Side-chain substitutions in a minibinder against a CdiI immunity protein

A histidine, set in a short loop between two helices, is the most distinctive residue of the site examined here: its ring can both pack against a neighbour and form hydrogen bonds. It belongs to the target, a CdiI immunity protein domain-containing protein from the Rhizobium/Agrobacterium group. All structures and binding outcomes were predicted from computer models of the interface, and none was measured.

Target sequence: MNQDFYFLGQMIGGYLHQDMDLEADSVPEAISIFAGKADAATLEGVQVDMKTFLERYHNQAEEEFAKRFGHDFVPGEIGQSVGQFFAMVTTILDNPASYSSYLDESNTV

Starting 88-residue minibinder: MKFTVEDVKKILNEIIESAKKDPEGFKKNASEKLLAYLSGLPNAAFLLQFDVLEAAKKAKSGEEFVKILEEKADEIVEKIRKWIEEEQ

This is the structural model for those sequences.
């Protein structure tokens, strides 16, 4: 049995919970900060976890995400589906500076 | 209006045609370029991005990237078809 989304959980729990406001002003900025601090193995792990999550739970993605991570964050808080959120994470991890293109969307909930 | 397997085929063909116009540029910036095609789609459709990104990573050139996408297109659509039909 492989671990259940360990790297994705580290990003969400470590950077997207209530206290993230002390280091970042928004979810996209928090992800950009994570991208700048994490090593290559962790970044790859998040990408693999997001792919595995959608492959496994695409029909129940919102419910399953909330079950596993909802105590910290759910994409609906920033007006996104799970798929939209994972696409944003992917883009920011590939290019941390791209977080700025999401700032207006993350401020409307 | 339902999101269908025909919509997935159309989107993937548009991605491939866009990549053919600038193979190296698309390969280099695939995650950003894919956003235009995925915005507003159901969660199952976002699996398309991982197959495209995997191809971009595997390919050593823009030409190879396009070739991989064309070779895997039917496989990608079939994988996603199953999930779209289950959702509906």
């Amino acid at each position: 049995m492989n671990q259940d989304f360990y790297f994705l959980g580290q990003m969400i729990g470590g950077y997207l919970h209530q206290d993230m406001d002390l280091e970042a002003d928004s979810v996209p900025e928090a992800i950009s900060i994570f991208a700048g601090k994490a090593d290559a193995a962790t970044l790859e792990g998040v990408q693999v976890d997001m792919k595995t999550f959608l492959e496994r739970y695409h029909n129940q993605a919102e419910e399953e995400f909330a079950k596993r991570f909802g105590h910290d964050f759910v994409p609906g808080e920033i007006g996104q589906s799970v798929g939209q959120f994972f696409a944003m994470v992917t883009t920011i991890l590939d290019n941390p500076a791209s977080y700025s293109s999401y700032l207006d969307e993350s401020n409307t909930v | 209006m339902k999101f269908t397997v025909e919509d997935v085929k159309k989107i993937l063909n548009e991605i491939i045609e866009s990549a053919k116009k600038d193979p190296e540029g698309f390969k280099k910036n695939a995650s950003e370029k894919l956003l235009a095609y995925l915005s507003g789609l159901p969660n199952a459709a976002f699996l398309l991005q991982f197959d495209v990104l995997e191809a971009a990573k595997k390919a050593k050139s823009g030409e190879e990237f396009v070739k991989i996408l064309e070779e895997k297109a039917d496989e990608i659509v079939e994988k996603i078809r199953k999930w779209i039909e289950e959702e509906q």

At the outset, the binder's fourth helix supplied most of the interface, through N43, A44, F46, L47, Q49 and F50. Its third helix added S31, while W83 and E87 on its fifth helix met the target loop bearing that histidine, H58. Each candidate was made from, and compared with, the best design so far, called the template.

(1) After N43F, W83Y and E87Y, the binder was predicted to hold the target more loosely than the template did. Binder N43 had packed against target A61 and hydrogen-bonded to target E62 and the G83 backbone, bonds that a phenylalanine side chain cannot make. Binder W83 had rested on target E55 and H58, and binder E87 on target N59. No reliable pose emerged, and the loss could not be assigned to any one substitution.

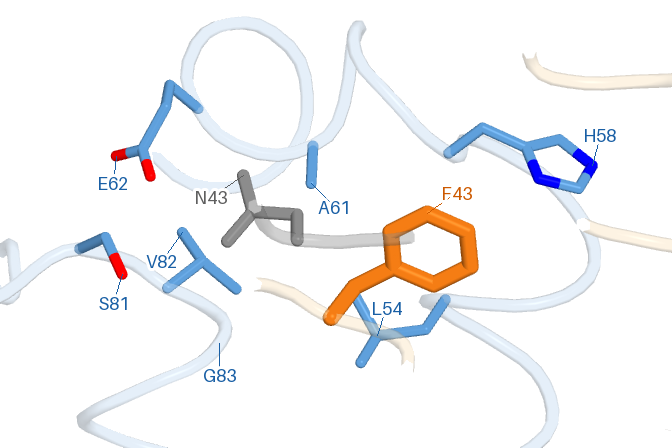
N43F among target residues including A61, E62 and G83, with the old side chain gray, the new one orange and the target's residues blue. Only one of the repeated predictions is pictured each time, with dashes for its possible hydrogen bonds; the text counts only contacts that most of the models share.

(2) The A44S substitution reduced predicted affinity for the target. The alanine had touched target H58, and serine added a hydroxyl to that small nonpolar contact. The complex could not be modelled with confidence, so the cause remained unclear.

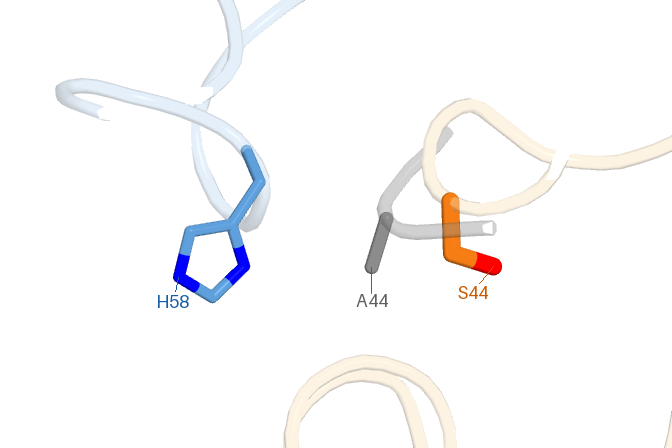
A44S beside target H58.

(3) Carrying L35E, K57N and E86Q, the design was expected to be a weaker binder than the template. The original residues, on helices 3, 4 and 5, had only grazed the target, and their replacements made no lasting contact. The pose shifted: binder F46 left target G83 and met target M50, L54 and F86, while binder N43 lost target A61 and E62. Disturbing N43 may have cost more than the new packing returned.

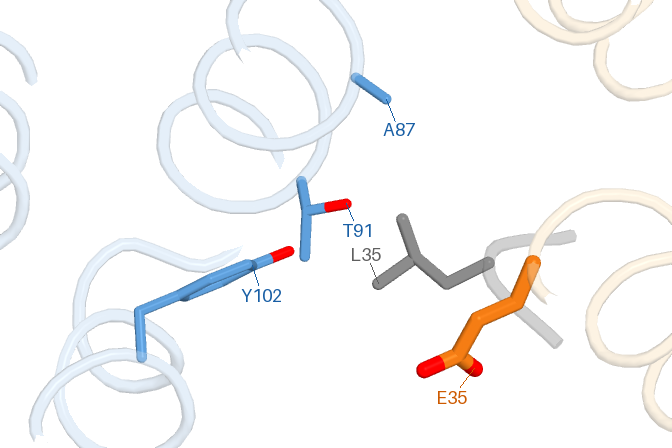
L35E with target A87, T91 and Y102.

(4) E32K, L35Q and A44E merited a look because together they impaired predicted binding. On binder helix 3, K32 found no steady partner, whereas Q35 hydrogen-bonded to target Y102. Binder E44 only brushed target H58, where alanine had packed. Target L54 exchanged binder L47 for W83, and binder N43 again lost target A61 and E62, a plausible source of the decline.

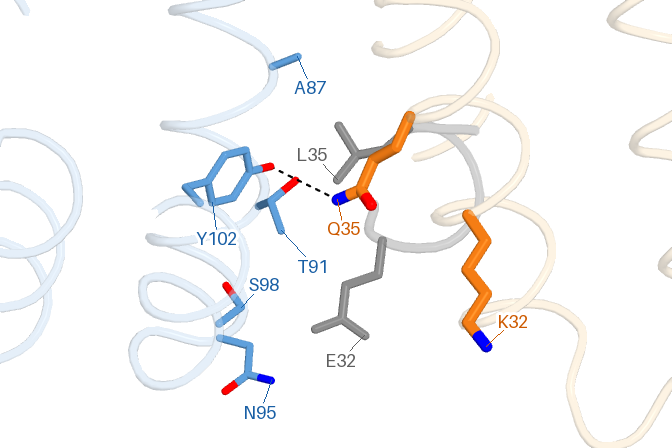
L35Q and E32K with target A87, T91, N95, S98 and Y102.

(5) After V8L, A44S and W83K, the modelled binder held the target more tightly and became the template. Binder L8 lay away from the interface, and S44 still touched target H58. Binder K83 kept the tryptophan's contact with that histidine and hydrogen-bonded to the backbone of target E55. Nearby, binder E86 gained packing and a hydrogen bond with target H58, and the binder's E87 backbone bonded to target N59. The slimmer lysine may have let helix 5 settle against the loop, although its effect was not isolated.

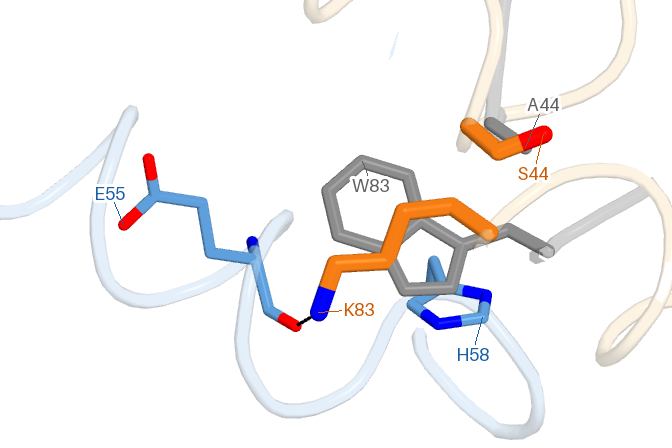
W83K and A44S beside target E55 and H58.

(6) The K83R substitution was roughly neutral for predicted affinity and was not retained. Arginine, also long and positive, preserved the bond to the target E55 backbone and the contact with target H58. Added packing against target E55 may have offset the lost bond between binder E87 and target N59.

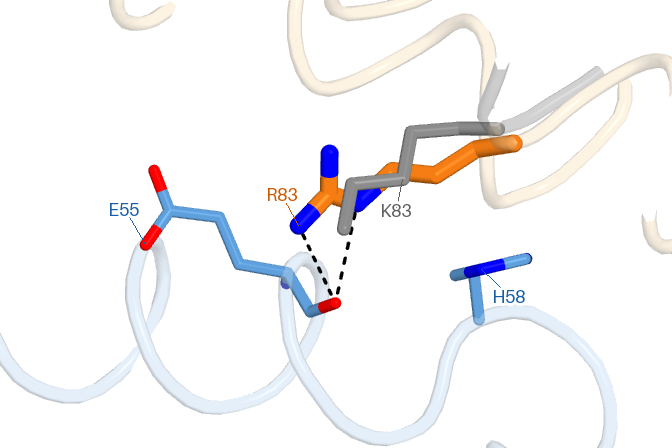
K83R beside target E55 and H58.

(7) Carrying S31Y, the design was predicted to be a weaker binder than the template. In the template, the serine touched target T91 and D94 and hydrogen-bonded to the latter. The much larger tyrosine lay instead against target A87, M88 and Y102. Binder S44 gained bonds to the histidine loop, but the binder's E32, F46 and K57 lost the target's N95, A87 and E44 respectively, suggesting that the ring displaced the binder.

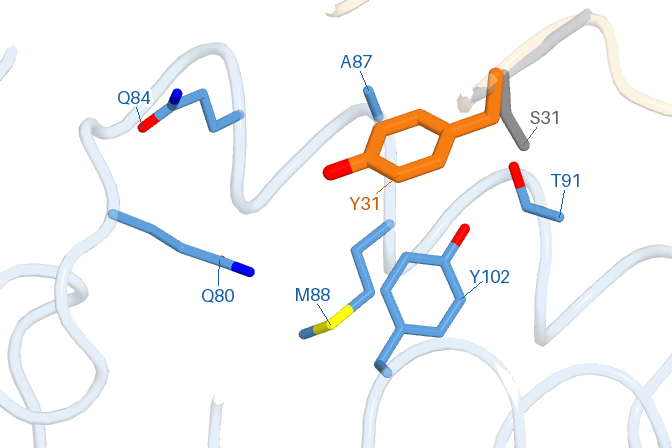
S31Y near target A87, M88, T91 and Y102, with the old binder laid onto the new pose.

(8) S31L was of interest because it impaired computed binding. Leucine packed against target T90 but could not replace the hydrogen bond to target D94. Despite some gains elsewhere, binder E32 lost its bond to target N95, and binder E86 its packing on target H58. Both replacements thus suggested that position 31 suited a small hydrogen-bond donor.

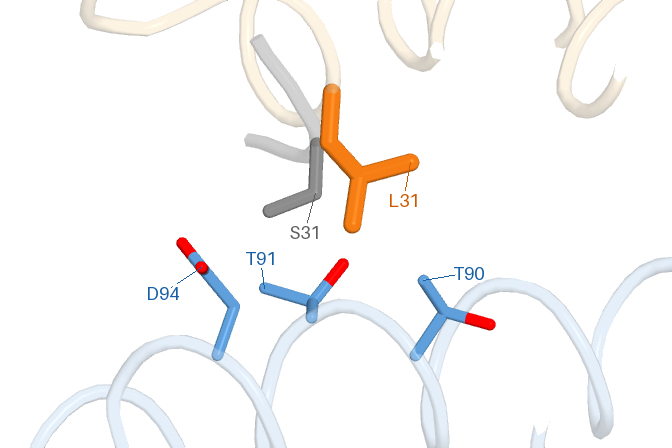
S31L with target T90, T91 and D94.

(9) After L35Q, Q49I and K83R, the binder's predicted grip was looser than the template's. Binder Q35 remained marginal, I49 packed against target T90 as well as A87, and binder R83 behaved as before. Binder E87 gained target H58, but the bonds from binder S31 to target D94 and from binder E32 to target N95 disappeared. Since K83R alone had been neutral, the other substitutions were the likelier cause.

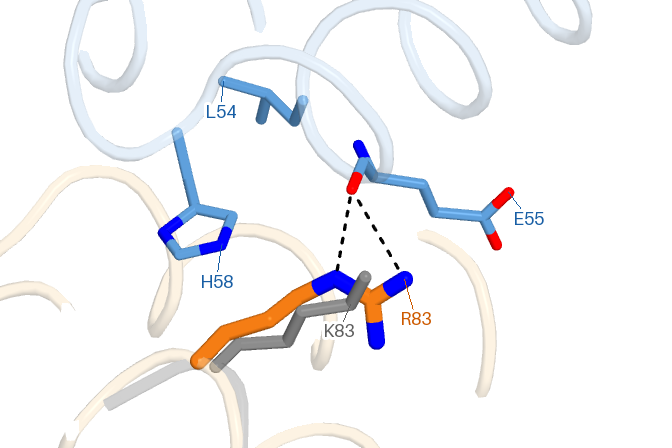
K83R with target L54, E55 and H58.

(10) The S18A, S39H and F46Y substitutions together left predicted affinity about the same and were not kept. Binder A18 lay off the interface, while H39, in a binder loop, bonded to the backbone of target V109 without evident benefit. Binder Y46 covered target G83, Q84 and A87 just as phenylalanine had, suggesting that this shallow surface accepted either flat ring.

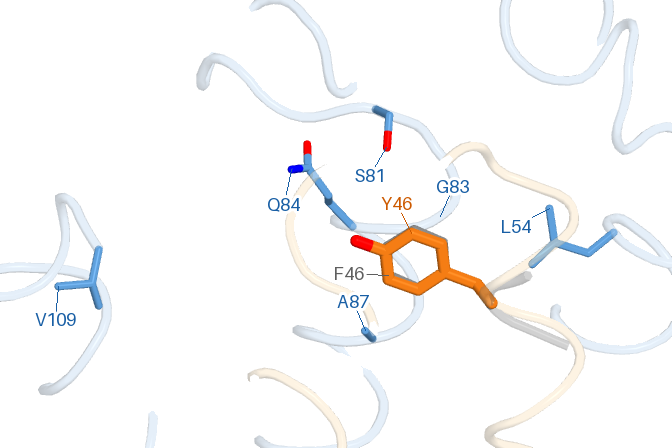
F46Y among target residues including G83, Q84 and A87.

(11) Carrying K79E, the design was expected to be a stronger binder, and it became the template. The lysine on binder helix 5 had sat close to target K51, another positive charge. Glutamate made no steady contact, so the gain probably came from relieving that repulsion.

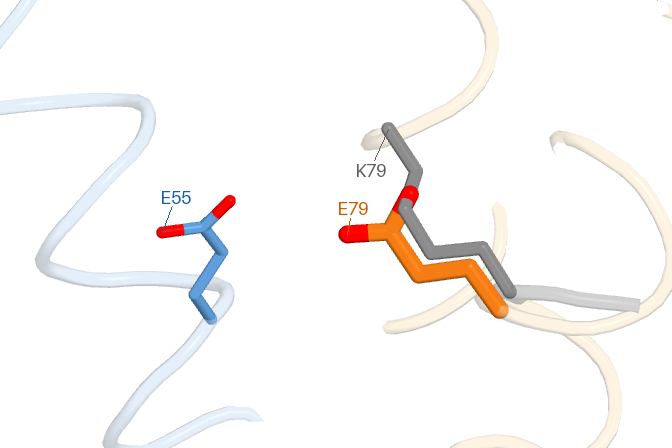
K79E with target E55.

(12) S31R, L47E and K83R deserved attention because they severely impaired predicted binding. Binder S31 had bonded to target D94, and binder L47 had packed against target L54 and E55. Arginine may have crowded position 31, while glutamate at 47 would set a negative charge beside a hydrophobic residue and an acidic one. With no dependable pose, neither explanation could be confirmed.

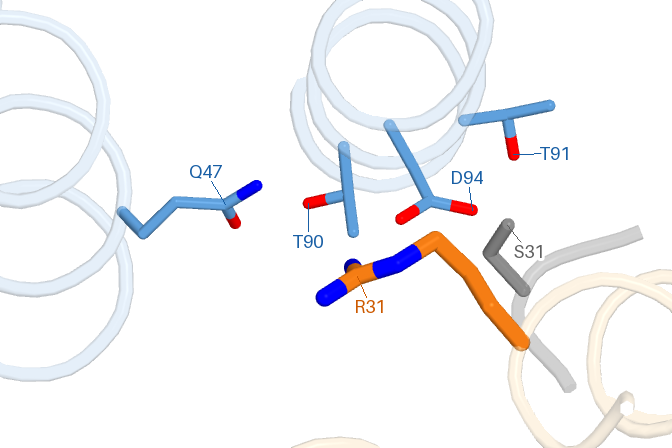
S31R with target Q47, T90, T91 and D94.

(13) After D51P, the modelled binder held the target more loosely than the template did. The aspartate's slight contact with target K51 vanished, binder S31 switched from target D94 to T91, and binder Q49 left target T90. Proline lacks the backbone hydrogen that helical bonding requires, so it may have distorted helix 4.

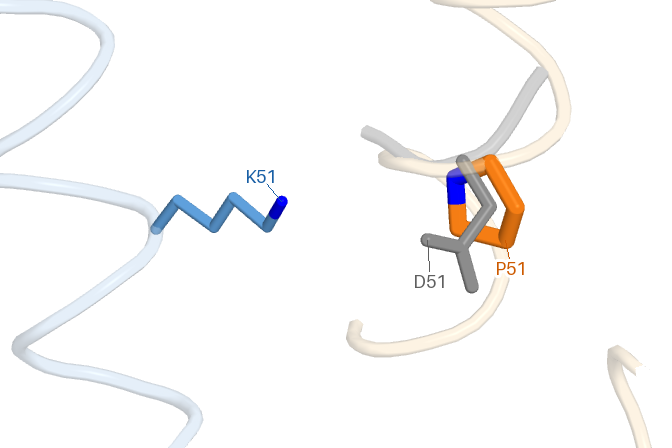
D51P beside target K51.

(14) The E86L substitution greatly reduced predicted affinity. The glutamate on binder helix 5 had both packed against target H58 and hydrogen-bonded to it, whereas leucine made no lasting contact. Binder S31 also lost its packing against target D94. So large an effect from a single change suggested that the histidine needed a polar partner here.

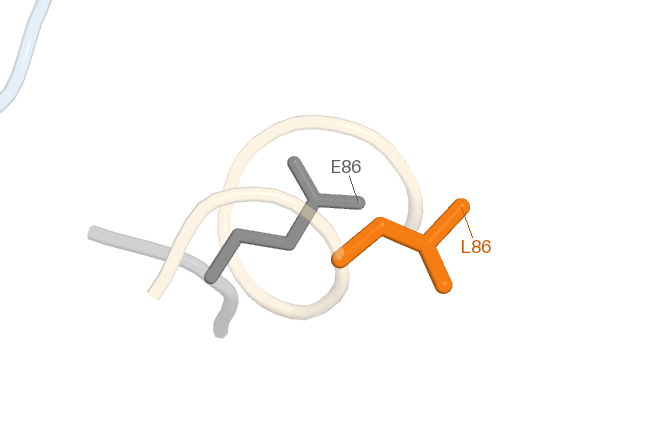
E86L with the old binder laid onto the new pose and no target residue close enough to draw.

(15) Carrying G40N, the design was predicted to be a stronger binder and was adopted as the template. Neither residue at this binder loop position contacted the target steadily, and binder S44 lost its packing against target H58. The contacts did not explain the gain, though replacing a flexible glycine may have steadied the loop.

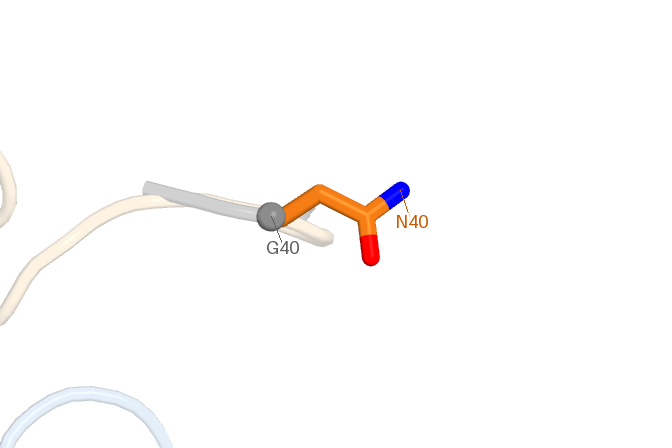
G40N, with no target residue near enough to draw.

(16) L34A, L35A and F46Y merited a look because together they improved computed binding, and all were carried forward. Binder A34 stayed off the interface, A35 only grazed target T91, and binder Y46 kept the phenylalanine's partners. The new contacts arose elsewhere: binder S31 reached target T90, binder E32 packed against target T91, and binder Q49 bonded to the backbone of target A87. Smaller side chains may have let helix 3 sit closer, but no substitution could be credited individually.

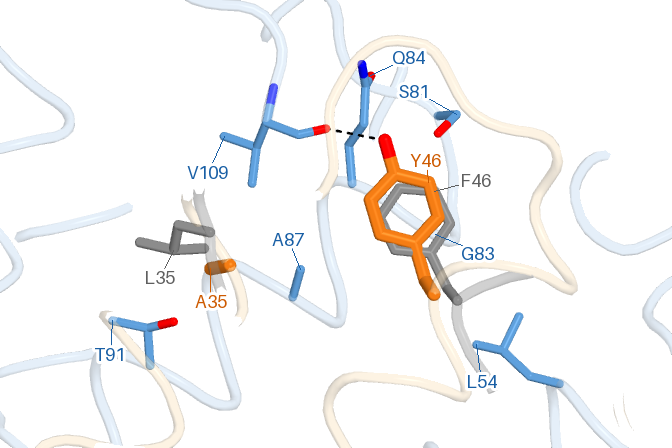
F46Y and L35A among target residues including G83, Q84, A87 and T91.

(17) After D51Y, the binder was predicted to hold on about as tightly as the template, which stayed in place. Binder D51 by now formed a salt bridge with target K51, and tyrosine packed against the same lysine instead. Contact with the ring apparently compensated for the lost charge pair.

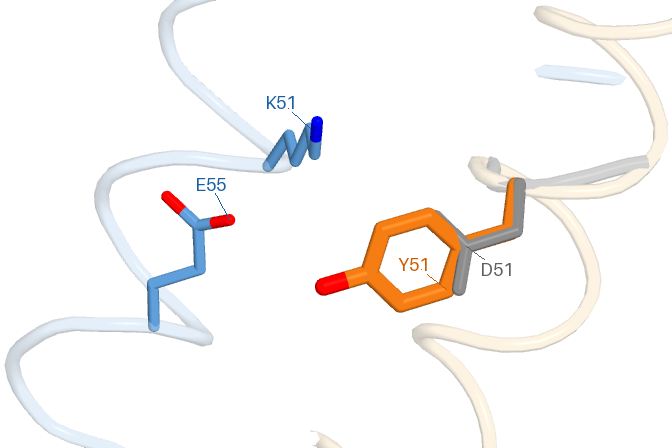
D51Y with target K51 and E55.

(18) The L38F substitution sharply reduced predicted affinity. The leucine, in a binder loop, had made no steady target contact, and phenylalanine scarcely reached target Q84. Binder S31 lost target T90, and the binder's E32 and Q49 lost their packing and hydrogen bond, respectively, with target T91. The bulkier ring may have upset the internal packing that positioned these residues.

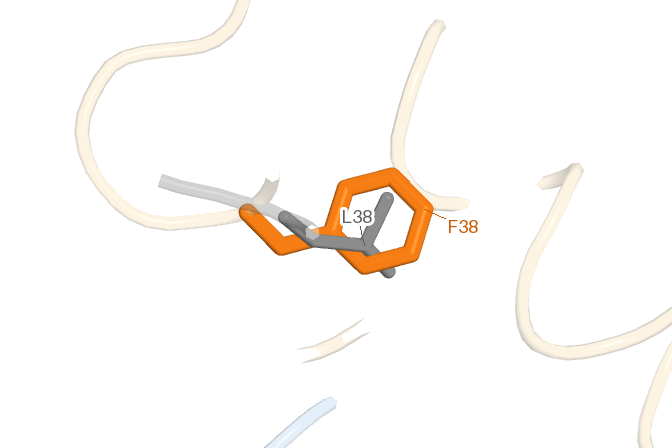
L38F, with no target residue within drawing distance.

(19) Carrying F50V, the design was expected to be a weaker binder than the template. The phenylalanine had spanned target M50 and K51, whereas valine reached only the lysine. The salt bridge from binder D51 to target K51 was also lost. Valine was probably too short to cover this partly hydrophobic patch.

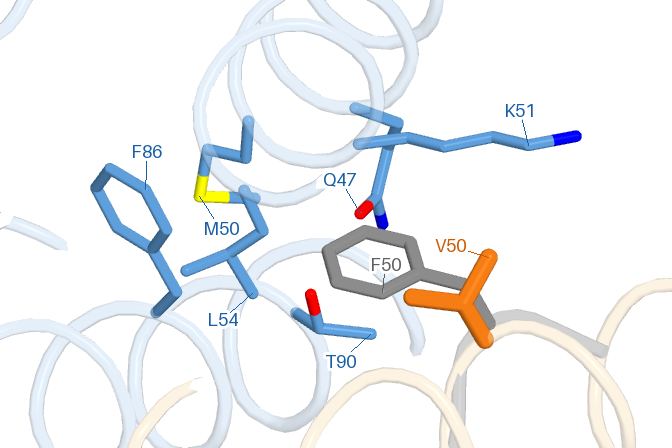
F50V among target residues including M50, K51, L54 and F86.

The best design overall was candidate 16, which carried V8L, L34A, L35A, G40N, A44S, F46Y, K79E and W83K. Its interface was modelled with confidence, and its predicted binding was far better than that of the starting design.

Final sequence: MKFTVEDLKKILNEIIESAKKDPEGFKKNASEKAAAYLSNLPNSAYLLQFDVLEAAKKAKSGEEFVKILEEKADEIVEEIRKKIEEEQ

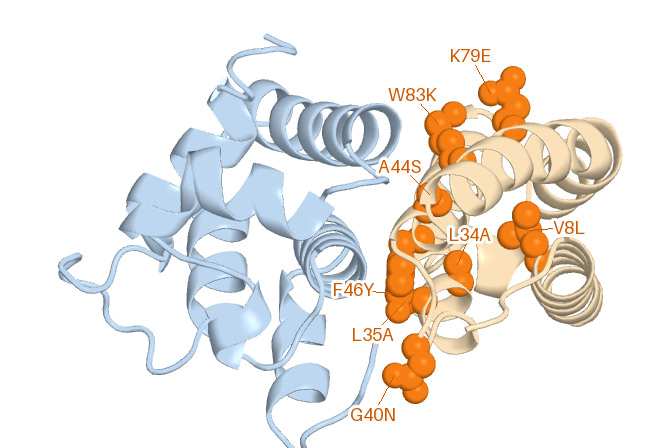
The final complex, with the target pale blue, the binder pale orange and the side chains that differ from the start as orange spheres.

Taken together, the predictions favored a binder with large, mainly nonpolar side chains along helix 4: an aromatic ring at 46 over target G83, Q84 and A87, leucine at 47 against target L54 and E55, and phenylalanine at 50 against target M50 and K51. Around these they favored polar partners, with binder N43 bonded to target E62 and G83, binder Q49 to target A87 and T91, and a small serine at 31 to target D94. Target H58 was best served by glutamate at binder position 86, alongside lysine or arginine at 83. In the final model, binder D51 and E54 paired with target K51, although tyrosine was tolerated at binder position 51, and binder K57 paired with target E44.

The predictions disfavored positive charge near target K51 and, on the binder, added bulk at 31 or 38, proline at 51, a short side chain at 50 and a nonpolar one at 86. They also favored glutamate at binder position 79 and asparagine at 40, neither of which needed a steady contact with the target to help.